A nanobody against a bacterial anti-sigma factor antagonist

A lysine stood out on the helical face of this target, a bacterial anti-sigma factor antagonist. In the starting model, the nanobody surrounded it with tyrosines, an asparagine and an aspartate. All structures and binding outcomes here were computed, and none was measured.

Target sequence: MQQITTGDFQVIDNCLMIRLPEEIDHHGAGIICENADKYLLREDVGNVVFDFENTRFMDSSGIGLIMGRYRKISCFGGRVYAIHVDRQIQKIFRLSGLNKIVEVLES

Starting nanobody: QVQLQESGGGLVQAGGSLRLSCAVSGITVSIYNMYWYRQAPGKQRELVAIIFPSGSTYYADSAKGRFTISRDNTKNTVYLQMDNLKPEDTAVYYCNADQYDYNYWGQGTQVTVSS

Computed backbone of the complex, before any changes:
């Protein structure tokens, strides 16, 4: 089973791991933002990892979600990473400028 | 034009209280995620409190039980009530509004807590 409509959240070491849903639209992006930001209040959370394993589609709301979290985590001196980034998502990263602020990790 | 203007900072003795205000124009505070951050000299900026459009509030461990974030939608203003202040609360406090693509910051207000 693969689809989670509002994301899945887990803290591992100093990273907030966010498993993104199959499609990221305006409604889902808002829920993910609110849930993610609650974790940013924790002292032991200094970085964010976005997991695209299940993600097939992302619109401007999804781009904004990621960019907005980058701006917030940068206030802490932290970094934003992405894993399971396929060719289609990498193209979106390049066209949107996310490739300049998100560190793509090999998986 | 979006503007966030913090006020209410100042010098206070340990154990005292201050109420910070963030007056907002150009956006409606009730539909944005609203945050208070602080930055002490030589330290990284840290998130202190959040109020969501729903009215739900969340706090950093350092603020729980002492700070209260609130919102007045009629005045389009967000507040941070700070009680039982400690020298380690000394910092510039910033108001922040966020909604996906939109991110706005105030200029900050200095809070100094003397021992």

Residues are numbered sequentially along each chain, without an antibody numbering scheme. The lysine was the target's K72, flanked by D37, R69 and R71, with a hydrophobic patch of L40, L41, C75 and F76 nearby. Each candidate carried substitutions in the nanobody and was compared with the best design so far.

1. Y59N, in CDR2, left predicted binding about the same. Tyrosine and asparagine alike only grazed the target's L41, so there was probably little to lose at this position. The nanobody's Y37 stopped packing against the target's F76, at no evident cost.

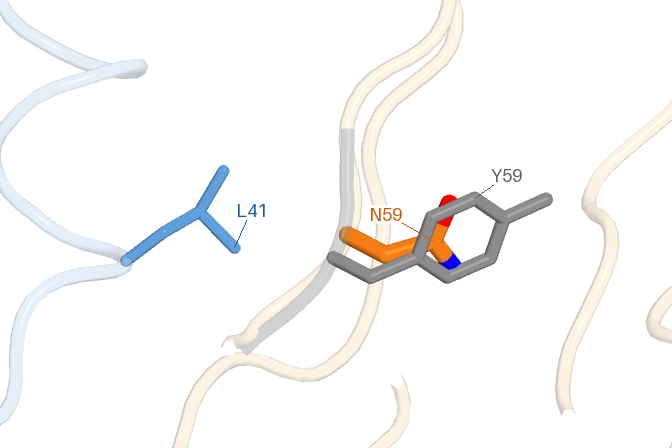
Y59N beside the target's L41, with the old side chain in gray, the new one in orange and target residues in blue. Here and below, any dashes link polar atoms that lie close in one sampled model; the text counts only contacts that most of the models share.

2. Y35H, in CDR1, was expected to hurt. The tyrosine had hydrogen-bonded to the target's D37 while lying against both D37 and K72. With histidine, the model could not place the nanobody reliably. A shorter ring may have been unable to supply that reach and packing together.

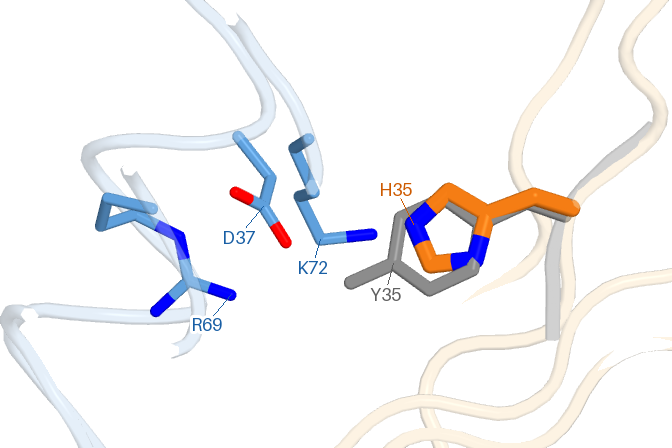
Y35H with the target's D37, R69 and K72.

3. Y35R brought a large predicted loss, and no dependable complex emerged. Arginine might seem a natural partner for the target's D37, but it would also bring positive charge toward K72. A neutral aromatic ring tipped with a hydroxyl plausibly suited these mixed charges better.

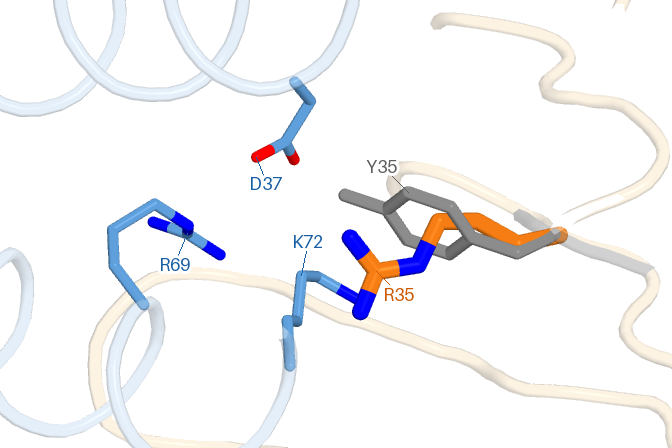
Y35R laid onto the earlier design's pose, with the target's D37, R69 and K72.

4. Y35R together with Y58P was expected to give a much weaker binder. The docking was again uncertain. Proline removed a CDR2 tyrosine that had rested on the target's K38, and may have strained the backbone. Since Y35R alone had cost heavily, this said little about proline.

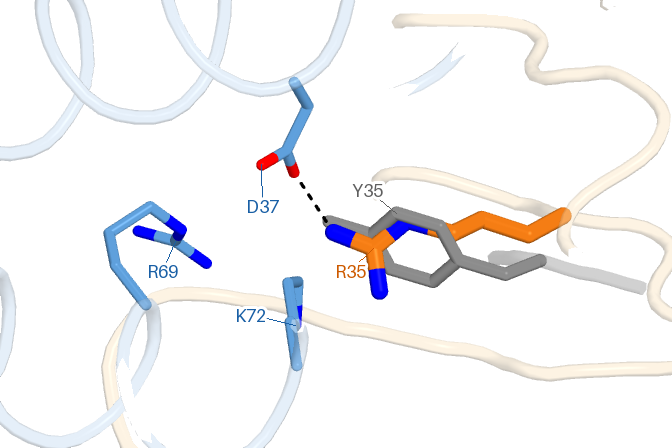
Y35R with the target's D37, R69 and K72.

5. For Y35G with Y100D, the predicted loss was large. Glycine removed the side chain between the target's D37 and K72, while aspartate replaced a CDR3 ring that had covered its H26, A29, G30 and C33. No trustworthy pose remained, and the two effects could not be separated.

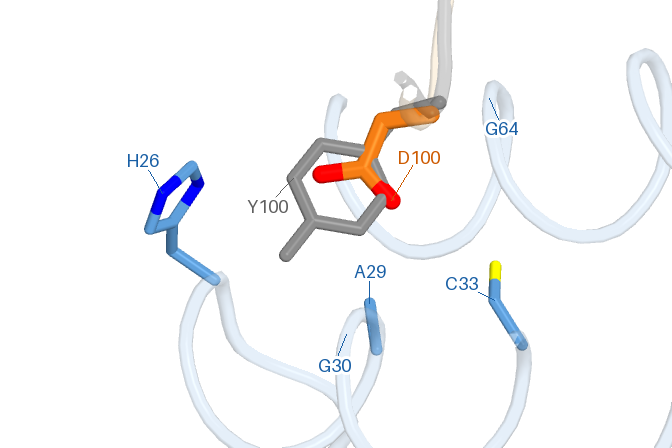
Y100D laid onto the earlier design's pose, with the target's H26, A29, G30 and C33.

6. F52Y, in CDR2, made no clear difference to predicted binding. Phenylalanine had packed against the target's E34 and K38; tyrosine lay against E34 and D37 and hydrogen-bonded to D37. Elsewhere, the nanobody's Y58 gained a hydrogen bond to the target's E34, and its D98 switched a salt bridge from R69 to R71. Its Y37, however, let go of the target's K72 and F76, so gains and losses may have cancelled.

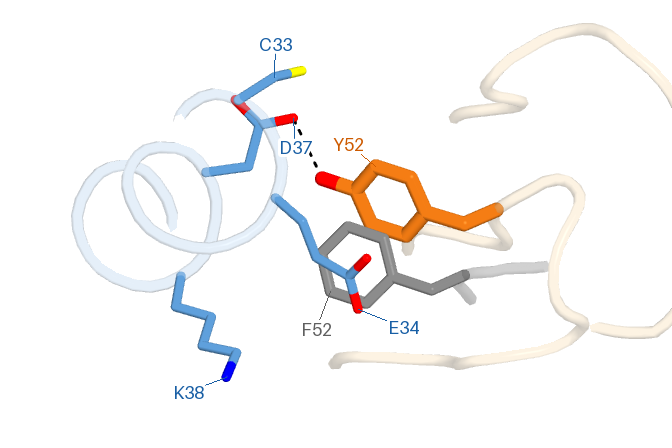
F52Y with the target's E34, D37 and K38.

7. With Y100R, expected binding was essentially unchanged. Tyrosine had spread across the target's H26, A29, G30 and C33, whereas arginine packed against H26 and hydrogen-bonded to its backbone. That broad aromatic contact was apparently replaceable.

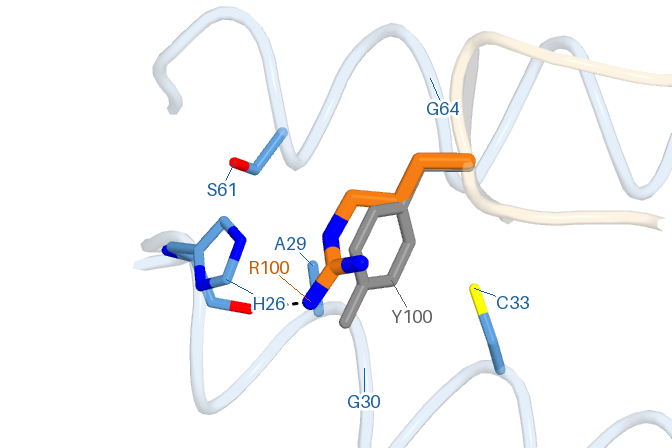
Y100R with the target's H26, A29, G30 and C33.

8. Combining F52W and N96A was expected to hurt. Tryptophan put a bulkier ring where phenylalanine had met the target's E34 and K38, and alanine removed a CDR3 hydrogen bond to its K72. Either could have been responsible, and the modelled complex was too uncertain to tell.

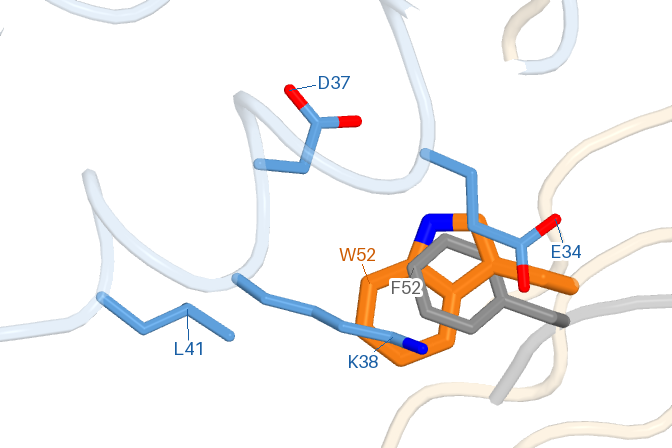
F52W with the target's E34, D37, K38 and L41.

9. Y59W produced neither a predicted gain nor a loss. Even tryptophan only brushed the target's L41, although the nanobody's Y100 picked up a hydrogen bond to the target's H26 and packing against S61. With both smaller and larger residues tolerated, position 59 looked peripheral.

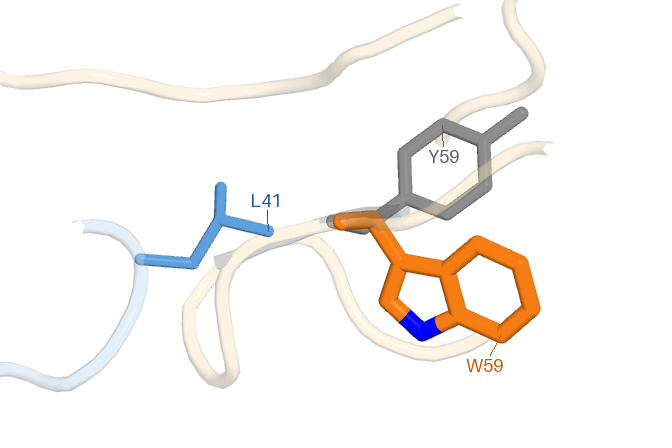
Y59W beside the target's L41.

10. The candidate carrying P53Y was expected to be a weaker binder. This CDR2 proline had hardly reached the target's E34, and the tyrosine version could not be docked convincingly. Contacts did not explain the result; proline may have helped hold the loop's shape.

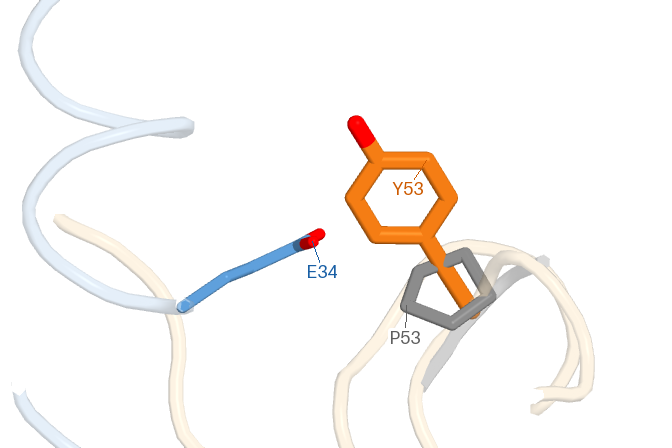
P53Y laid onto the earlier design's pose, beside the target's E34.

11. N33S with D101Y gave a predicted loss. The nanobody's N33, in CDR1, had only skimmed the target's E34 and D37, and its D101, in CDR3, had been similarly remote from S60, G64 and R71. With such light contacts and no reliable new pose, the cause remained open. The starting nanobody was still the best design so far.

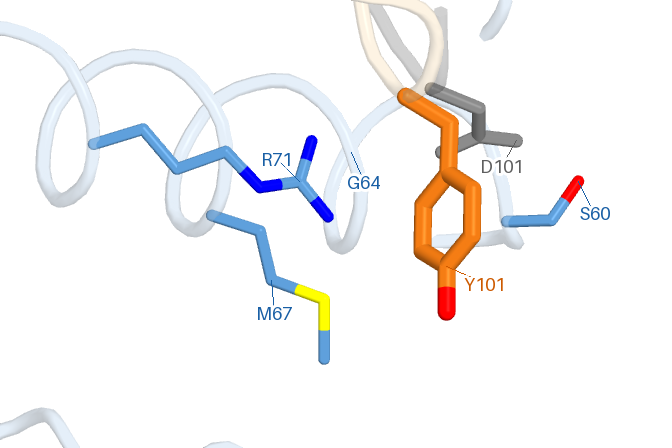
D101Y with the target's S60, G64, M67 and R71.

12. N103D, in CDR3, was expected to help. Asparagine had hovered near the target's R71 and K72, whereas aspartate packed against R71 and formed a salt bridge with it. Adding negative charge at nearly the same size probably suited this basic patch. The nanobody's Y37 lost its hydrogen bond to the target's K72, and its F52 left K38, but the substitution was carried forward.

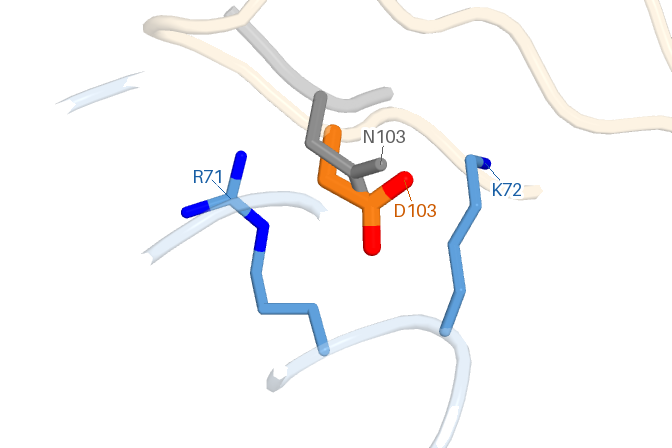
N103D with the target's R71 and K72.

13. D101F and Y102D, added together, brought a predicted gain. The nanobody's D101 had scarcely met the target's R71, but phenylalanine settled against S60, I63, G64 and M67, a largely nonpolar stretch of helix. Position 102 stayed at the fringe of R71, while the nanobody's Y100 shifted off the target's G30 and gained contact with S61. The new packing was a plausible cause, but the substitutions were never separated, and the similar D101Y had accompanied a loss when paired with N33S. Both D101F and Y102D were kept.

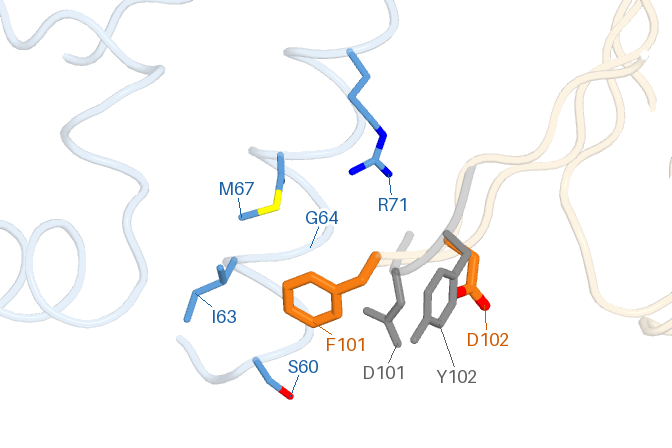
D101F and Y102D with the target's S60, I63, G64, M67 and R71.

14. With D98E in CDR3, the candidate was expected to be a stronger binder. Both acids formed salt bridges with the target's R69 and K72. Glutamate gave up packing against K72 and came near the like charge of the target's D37, and the nanobody's Y100 lost a backbone hydrogen bond to R71. These contacts did not explain the gain, though a longer side chain may have reached the basic pair more comfortably. This became the best design so far.

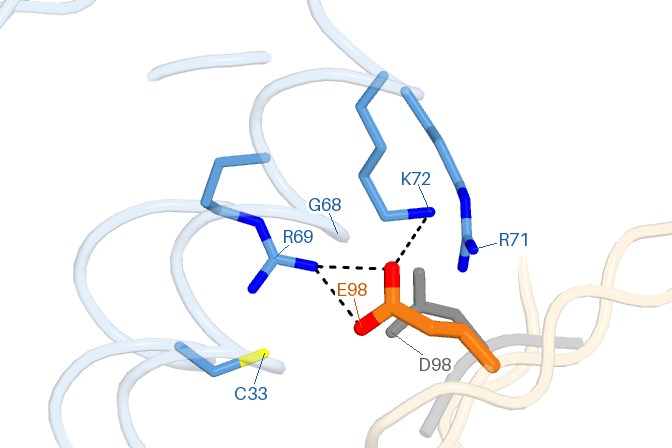
D98E with the target's G68, R69, R71 and K72.

15. Y58S with Y100F left predicted binding about level, and neither was kept. Serine largely gave up the tyrosine's packing against the target's K38. Phenylalanine, lacking a hydroxyl, lost a hydrogen bond to the target's H26 but packed against H26, A29 and S61. Either both changes were mild or they offset each other.

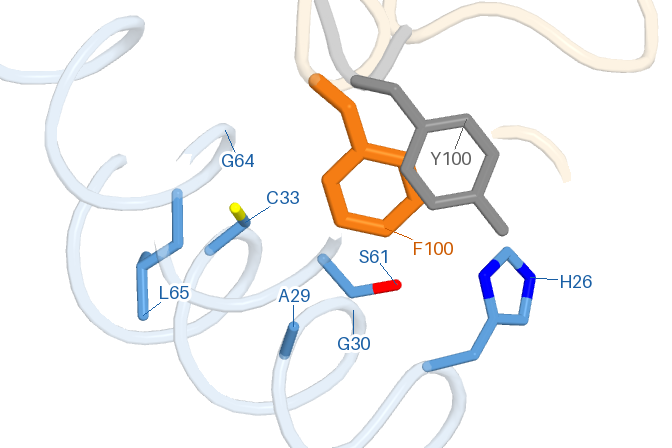
Y100F with the target's H26, A29 and S61.

16. F52N with E98T was expected to hurt badly. Asparagine kept contact with the target's E34 and added a hydrogen bond to it. Threonine, short and uncharged, lost the salt bridges to the target's R69 and K72 and was left almost out of reach of K72. Losing that charge pairing was the likelier cause, though the missing ring at position 52 may have contributed.

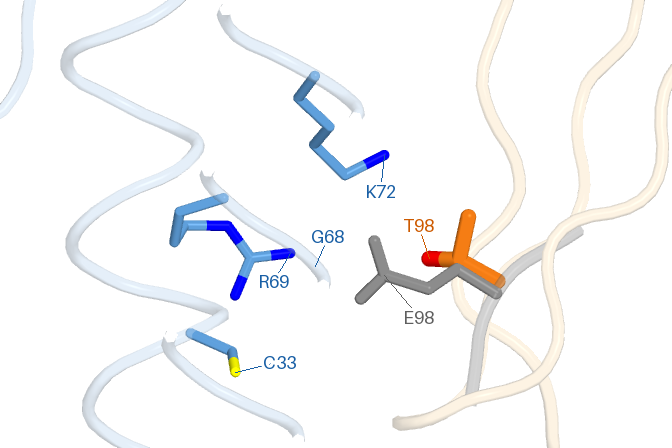
E98T with the target's G68, R69 and K72.

The best design overall was candidate 14, which carried D98E, D101F, Y102D and N103D, all in CDR3. It was expected to be a much stronger binder than the starting nanobody, and its interface was modelled with confidence.

Final nanobody: QVQLQESGGGLVQAGGSLRLSCAVSGITVSIYNMYWYRQAPGKQRELVAIIFPSGSTYYADSAKGRFTISRDNTKNTVYLQMDNLKPEDTAVYYCNAEQYFDDYWGQGTQVTVSS

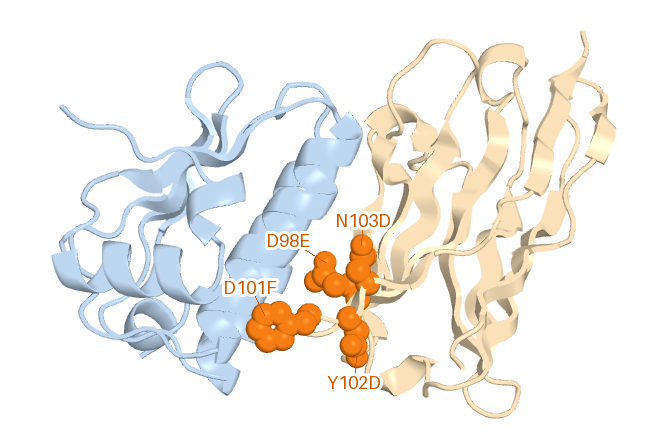
The final complex, with the target in pale blue, the nanobody in pale orange and side chains that differ from the start as orange spheres.

For this target, the predictions favored a tyrosine at nanobody position 35, spanning the target's D37 and K72, and acidic side chains facing its basic patch. Glutamate at 98 paired with the target's R69 and K72, and aspartate at 103 lay against R71, although its salt bridge did not persist in the final model. They also favored phenylalanine at 101, over the target's S60, I63 and G64, at least in company with aspartate at 102.

Around these positions, the nanobody's Y37 and N96 hydrogen-bonded to the target's K72. Its Q44, R45, L47, I50 and W105 covered the hydrophobic patch of L40, L41, C75 and F76, but were never varied. Position 59 appeared permissive, 100 accepted arginine as well as aromatic rings, and 52 accepted phenylalanine or tyrosine.

The predictions argued against replacing the nanobody's Y35 or putting tyrosine in place of its P53. More tentatively, since these changes came in pairs, they argued against removing the acid at 98 or the hydrogen-bonding side chain at 96, both partners of the target's K72.